The target was a bacterial NmrA family transcriptional regulator, with the sequence: MVLITCGNGKFGRRLASHLRARRMEVRVGSRQGNPAFDWSDEASWEPALEGVSQVAVVYVPDLAIPGAAETVGRFAERARGRRLMLLSGRGEKGAQAAEAATLAVDSRATVLRCAWFSQNFSESFFQDGILDGELCLPVEKVFEPFVDLDDVAEVGAKALVEGEFLGEVLDLTGPQLMTFPQAVAEIAQAAGRDIGFRTVPLDEYASWISDADAQWLIRHLFAEVLDGRNAHLSDDLRRALGRDPRPFSVYARRATSLEAWRV

The starting design was a helical minibinder of 88 residues: GERVYTPEEEEKFQRRVSRLERKLDEFYREIREELGDPESEEAREVRRKYEEFKRLLEKYRREGIPDERARNYLYVSINVYILKAKYM

Modelled complex:
Amino acid sequence: MVLITCGNGKFGRRLASHLRARRMEVRVGSRQGNPAFDWSDEASWEPALEGVSQVAVVYVPDLAIPGAAETVGRFAERARGRRLMLLSGRGEKGAQAAEAATLAVDSRATVLRCAWFSQNFSESFFQDGILDGELCLPVEKVFEPFVDLDDVAEVGAKALVEGEFLGEVLDLTGPQLMTFPQAVAEIAQAAGRDIGFRTVPLDEYASWISDADAQWLIRHLFAEVLDGRNAHLSDDLRRALGRDPRPFSVYARRATSLEAWRV
Amino acid sequence: GERVYTPEEEEKFQRRVSRLERKLDEFYREIREELGDPESEEAREVRRKYEEFKRLLEKYRREGIPDERARNYLYVSINVYILKAKYM
Repeated sequence: MVLITCGNGKFGRRLASHLRARRMEVRVGSRQGNPAFDWSDEASWEPALEGVSQVAVVYVPDLAIPGAAETVGRFAERARGRRLMLLSGRGEKGAQAAEAATLAVDSRATVLRCAWFSQNFSESFFQDGILDGELCLPVEKVFEPFVDLDDVAEVGAKALVEGEFLGEVLDLTGPQLMTFPQAVAEIAQAAGRDIGFRTVPLDEYASWISDADAQWLIRHLFAEVLDGRNAHLSDDLRRALGRDPRPFSVYARRATSLEAWRV
Repeated sequence: GERVYTPEEEEKFQRRVSRLERKLDEFYREIREELGDPESEEAREVRRKYEEFKRLLEKYRREGIPDERARNYLYVSINVYILKAKYM
């Protein structure tokens, strides 16, 4: 049985689908699960691990949150003897700390260090701007190698089922560097719609967020993580897949065929 | 704002209000099931925020398209809240 901690998100659903297609039994970790899983309630961890041989470690809300690396490390200790895969993020100091904490407990853990997901444009709050014909964000010129989440989930399933990539940190990027306006332009072309992009100052964007923790995370992501530090490609996704990664244009056409941006 | 909005701009805004409301209602149903105890502090806070956003959506459904700053606050606030609360 494979446990996916916090398995109801974009990644967890795709990973569960890939695992079930391989006839694996999947436990979707959530606060309403049976048994329940909650990162903030350590008493929930051991019951959720009962009968589990593999774990996809997905931390919420984000590994950048102070204390996340320590929490993930304590979880990894409780999960000893199981095959671990950690979902991580490129260029995030907290994520790198969580990688180190996990590997210190289990040197055979697999780490999926991911670029920003293409699916943020079709399944997150970016979607509304696209539906309205203009996406407004505090970013413009930074290049990001957006990665298709279905490709990431395929690699995750290989790591968990076949035991591939033990002890490896896989640097998972899409096949091309793109700015956010360029990504929106590709979506516009695929959807056959006039869709624009408008940059706003970060302070103005953040002023629309009343929750201090959420505002901090948004500032961290757009000011620090998206500062150009990730503007390089890696061959790891192609190598792990055994095929070329899905380019953004293919993702955009698929999302269009699934009516993700139908007004 | 100061602007006079076209019927097309108003209709587009009202479609977005409806979409945000459906998204918020679906999220609220899901999170209530996940939290279990409706009287927990966390469940009460989730309910309070849900009701707050429902009031804003109803206000703008009734009053029509507001200025750009108010629209962006509405759009970003609801989506960021849903994102944060999903990941608790």

The site combined an acidic helical patch at target D128 and D132, a largely nonpolar surface around F125, Y205, W208 and I209, and loops bearing R31, Q32, V60 and P61. The binder's first helix faced the acidic patch and Q32, its second reached R31, and its third lay along the nonpolar surface. All structures were computed, and each change in binding described here was a prediction rather than a measurement. Every candidate was made from, and compared with, the reference: the best design up to that point.

The first candidate, Y87E, replaced a tyrosine in the binder's third helix that rested against target V60 and P61. Predicted affinity was essentially unchanged, and the substitution was not kept. The glutamate only grazed target K10 and V60, which suggested that the ring's packing had contributed little.

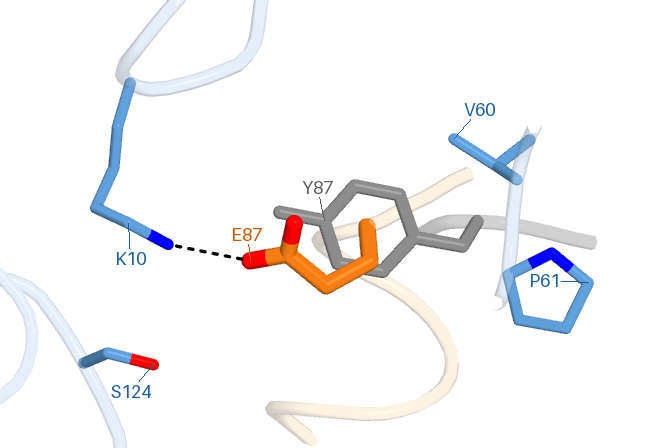
Binder Y87E near target K10, V60 and P61, with the old side chain gray, the new one orange and target residues blue. Here and below, any dashes link polar atoms that lie close in one sampled model; only those that persist from model to model count as bonds in the text.

G36S altered a binder loop glycine that brushed target Q32. The model found neither gain nor loss, and the reference stood. Serine made no lasting contact, as might be expected at the margin of the site.

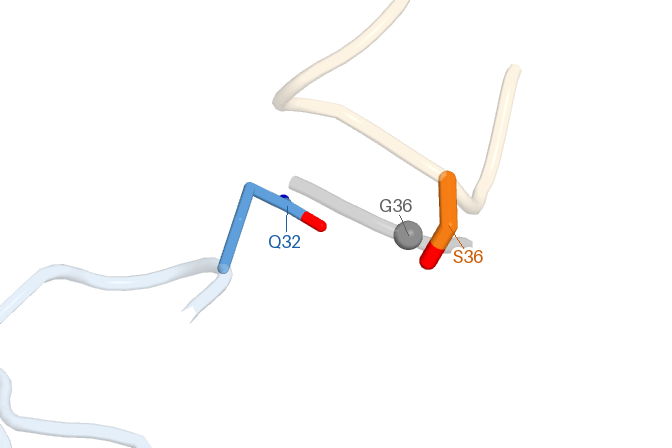
Binder G36S beside target Q32.

E33I changed a residue late in the first helix whose backbone was hydrogen-bonded to target Q32. This candidate was about as likely to bind, by the model, and was set aside. Isoleucine kept only a faint contact with Q32, so the bond appeared dispensable.

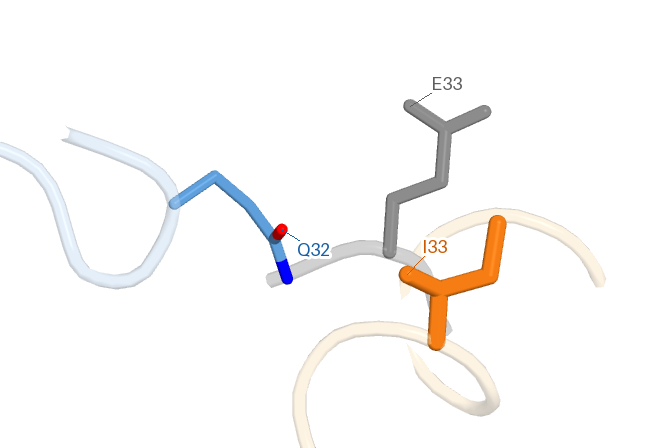
Binder E33I beside target Q32.

In L20P+E34D+Y75E, binder L20 and Y75 had lain at the edge of target D128 and D132, respectively, while E34 had packed against Q32 and bonded to it through the backbone. The result was a predicted loss, and the binder could no longer be placed reliably. Proline may have disrupted the first helix, and E75 may have been repelled by D132, but the effects could not be separated.

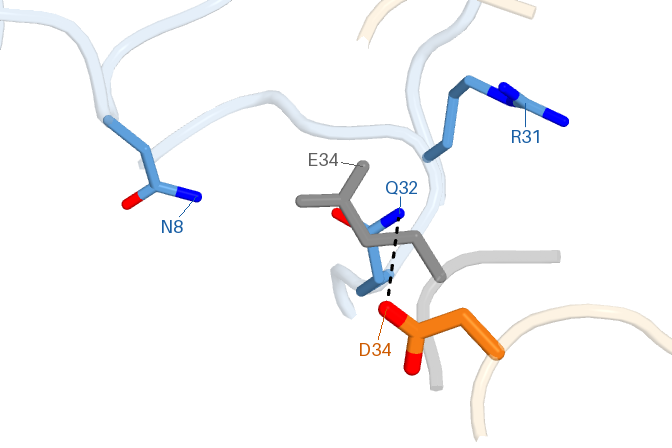
Binder E34D with target N8, R31 and Q32.

R16E+R19K+L35M replaced two first-helix arginines, each salt-bridged to target D132 and R19 also to D128, along with a leucine that skirted R31 and Q32. Predicted affinity fell, again without a dependable binding geometry, and the starting design remained the reference. Charge reversal at position 16 was a plausible cause, since it set a carboxylate against the acidic patch.

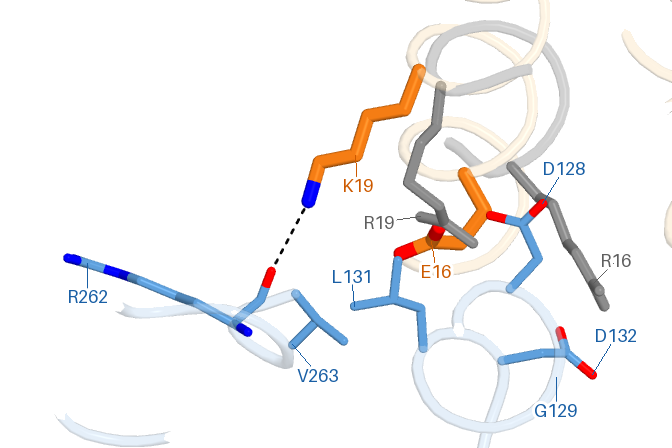
Binder R16E+R19K near target D128, L131 and D132.

L83F exchanged a third-helix leucine that lay against target F125. It produced a large predicted gain and became the reference. Phenylalanine met the same residue, probably offering its ring a broader, aromatic partner. The surroundings also adjusted: binder V80 reached target I218 and binder S77 bonded to S210, while binder K23 lost its salt bridge to D128.

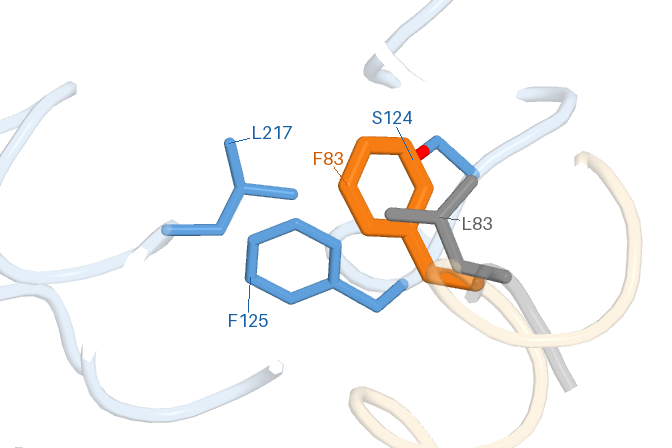
Binder L83F with target S124, F125 and L217.

K12I+E33T+G36S removed a first-helix lysine that packed on target D132 and bonded to its backbone; the other two positions had little or no contact. The candidate was far less likely to bind, by the model, and was discarded. None of the new residues engaged the target, and binder E42 lost its salt bridge to R31. Because earlier substitutions at 33 and 36 had been neutral, suspicion fell on K12I, as isoleucine can offer D132 neither positive charge nor a side-chain hydrogen bond.

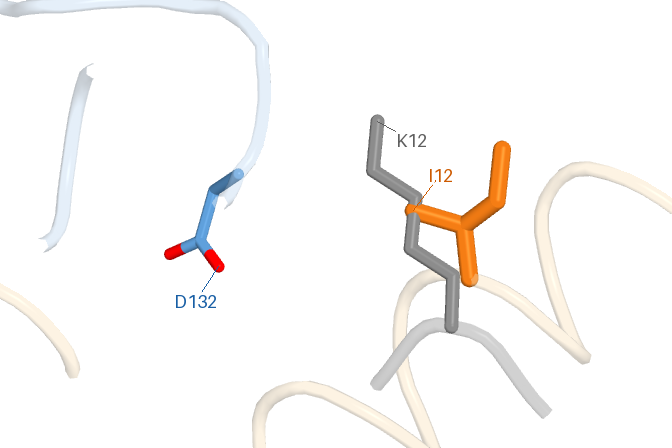
Binder K12I beside target D132.

In R19Q+R69A+N72D, binder R19 had leaned on target L131, N72 had packed on W208, and R69 had lightly met S207 and W208. A large predicted loss ruled the combination out. The binder adopted a different pose, with A69 and D72 clear of the target and Q19 just reaching V263. Each substitution made the binder more negative, which may have suited this acidic site poorly.

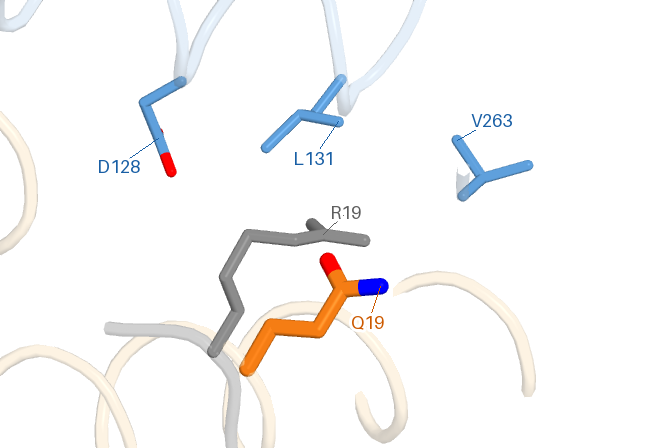
Binder R19Q with target D128, L131 and V263.

E34D+R69K+F83L shortened the glutamate lying against target R31 and Q32, replaced the arginine near W208, and restored leucine opposite F125. Predicted affinity was much lower, so the reference was retained. D34 bonded to Q32 and K69 had no stable partner. Leucine still touched F125, but the bond from binder S77 to target S210 disappeared. Given the effect of L83F alone, its reversal probably explained much of the loss.

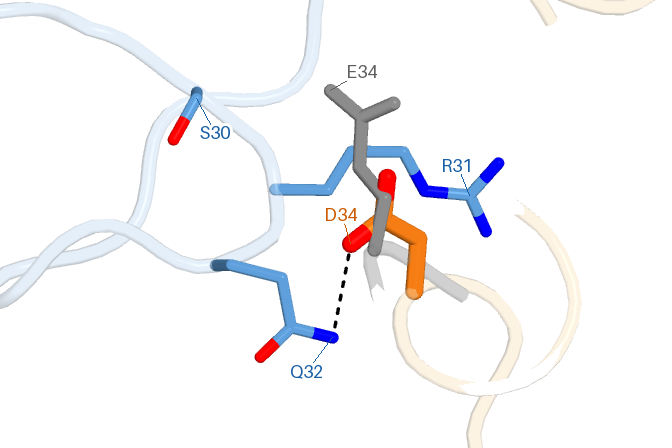
Binder E34D with target S30, R31 and Q32.

E34R+E42M+V80M replaced both binder glutamates at target R31, including the salt-bridged E42 of the second helix, and a valine nestled among F125, I209 and I218. The predicted loss was large, and none was carried forward. M42 made no persistent contact, while R34 brought a positive charge close to R31, so attraction had probably given way to repulsion. M80 kept the valine's partners, and its own effect remained unknown.

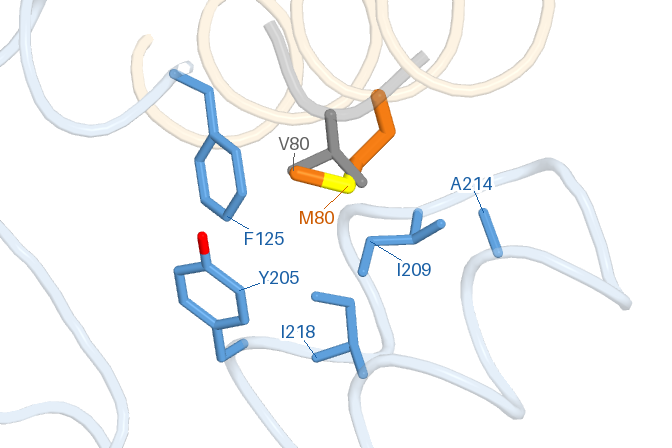
Binder V80M among target F125, I209 and I218.

S77D changed a third-helix serine that was hydrogen-bonded to the target's W208 backbone and to both the backbone and side chain of S210. Predicted affinity rose, and this candidate became the reference. Aspartate kept the bonds to S210 and added packing against I209 and S210. A carboxylate is a strong hydrogen-bond acceptor, which may have suited this loop well enough to outweigh the loss of the salt bridge between binder E68 and target R198.

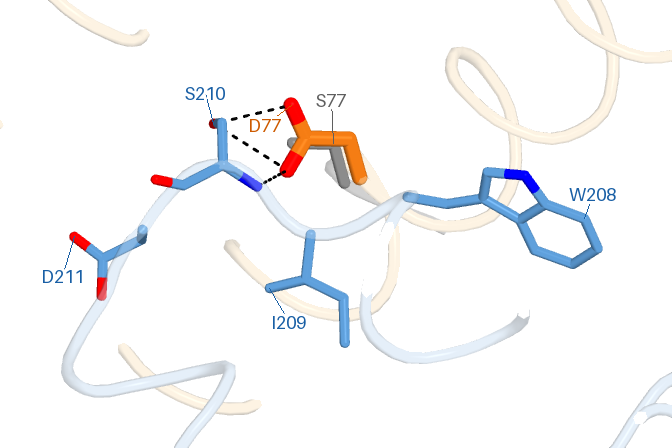
Binder S77D with target W208, I209, S210 and D211.

M88L replaced the binder's C-terminal methionine, which only skimmed target R31 and V60. Predicted binding stayed about level, and the reference did not change. Leucine packed on P61 and bonded to R31 through its backbone, and binder N72 bonded to R198, but these added contacts brought no evident benefit.

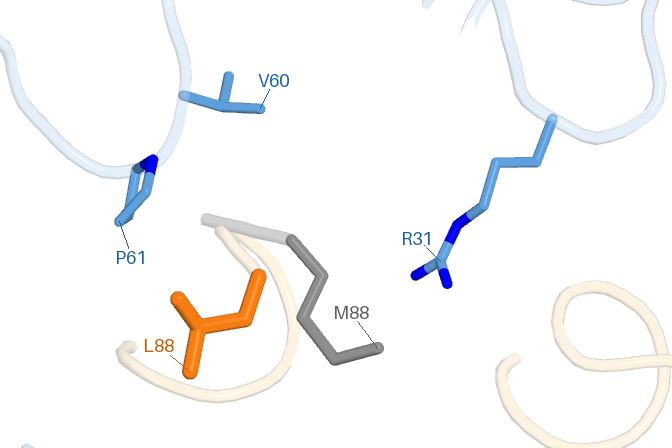
Binder M88L with target R31, V60 and P61.

V76T+K84Y+M88L combined that terminal substitution with two in the third helix, where V76 had packed on target Y205, W208 and I209, and K84 had touched A214 and formed a salt bridge with D211. The candidate was more likely to bind, by the model, and was adopted as the reference. T76 retained Y205 and W208, Y84 lay against D213 and A214, and L88 again bonded to R31 through its backbone. Since M88L alone had been neutral, the gain probably involved the other two. The tyrosine's broad ring may have compensated for the lost charge pair, though neither substitution was tested separately.

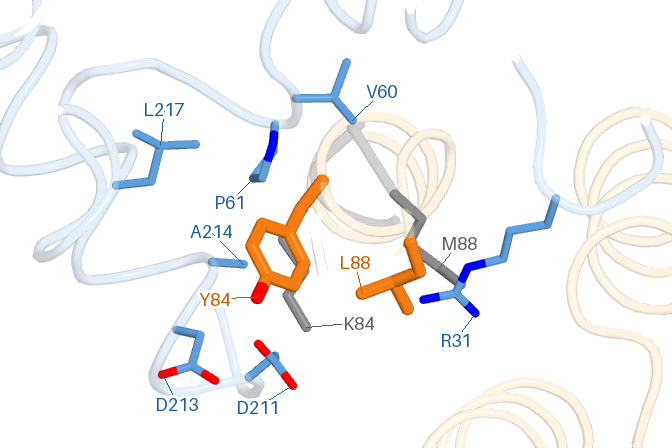
Binder K84Y+M88L with target R31, P61, D213 and A214.

In R16N+K23R+L88W, binder R16 had formed salt bridges with target D128 and D132, K23 had hovered near S124 and D128, and L88 had made its backbone bond to R31. The outcome was a predicted loss, leaving the reference in place. R23 gained a salt bridge to D128 and W88 kept the backbone bond, but N16 scarcely reached D132. As with R16E, removing the positive charge at position 16 was the likeliest cause.

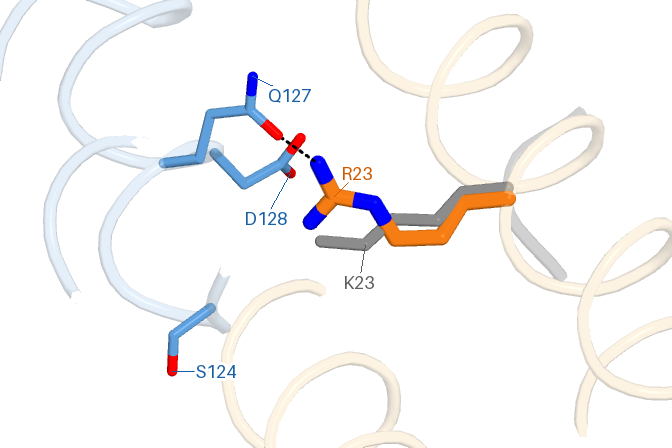
Binder K23R with target S124, Q127 and D128.

The best design overall carried V76T+S77D+L83F+K84Y+M88L. Its interface was modelled with confidence, and its predicted affinity was much higher than that of the starting design. Its sequence was: GERVYTPEEEEKFQRRVSRLERKLDEFYREIREELGDPESEEAREVRRKYEEFKRLLEKYRREGIPDERARNYLYTDINVYIFYAKYL

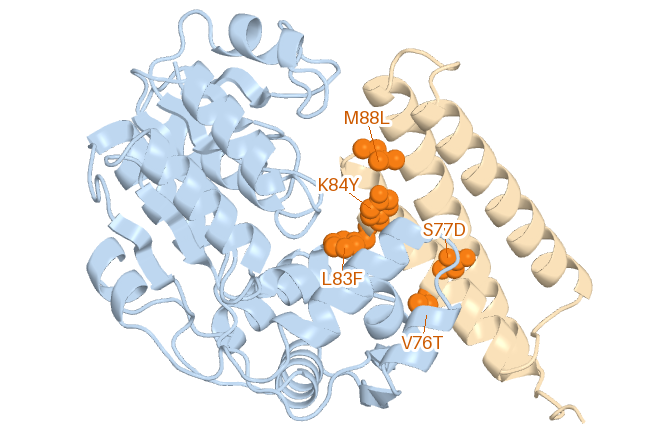
The final complex, with the target pale blue, the binder pale orange and the side chains that differ from the start as orange spheres.

Taken together, the predictions favored a third helix fitted closely to the target's nonpolar surface and the adjoining loop. The clearest preferences, each shown by a single substitution, were for aromatic phenylalanine at binder position 83 against target F125 and for the hydrogen-bond acceptor aspartate at 77 against S210. Around these, the best design placed nonpolar V80 among F125, I209 and I218, compact T76 on Y205 and W208, and aromatic Y84 over D213 and A214, the latter two supported only in combination.

The polar parts of the site appeared to favor complementary charge: binder K12, R16 and R19 facing target D128 and D132, and acidic E42 facing R31, although this evidence came from combined substitutions. Binder positions 33, 36, 87 and 88 tolerated the single changes tried. The predictions argued against returning to leucine at 83 and, less directly, against removing the first helix's positive charges, placing a cation beside target R31, or introducing proline into the first helix.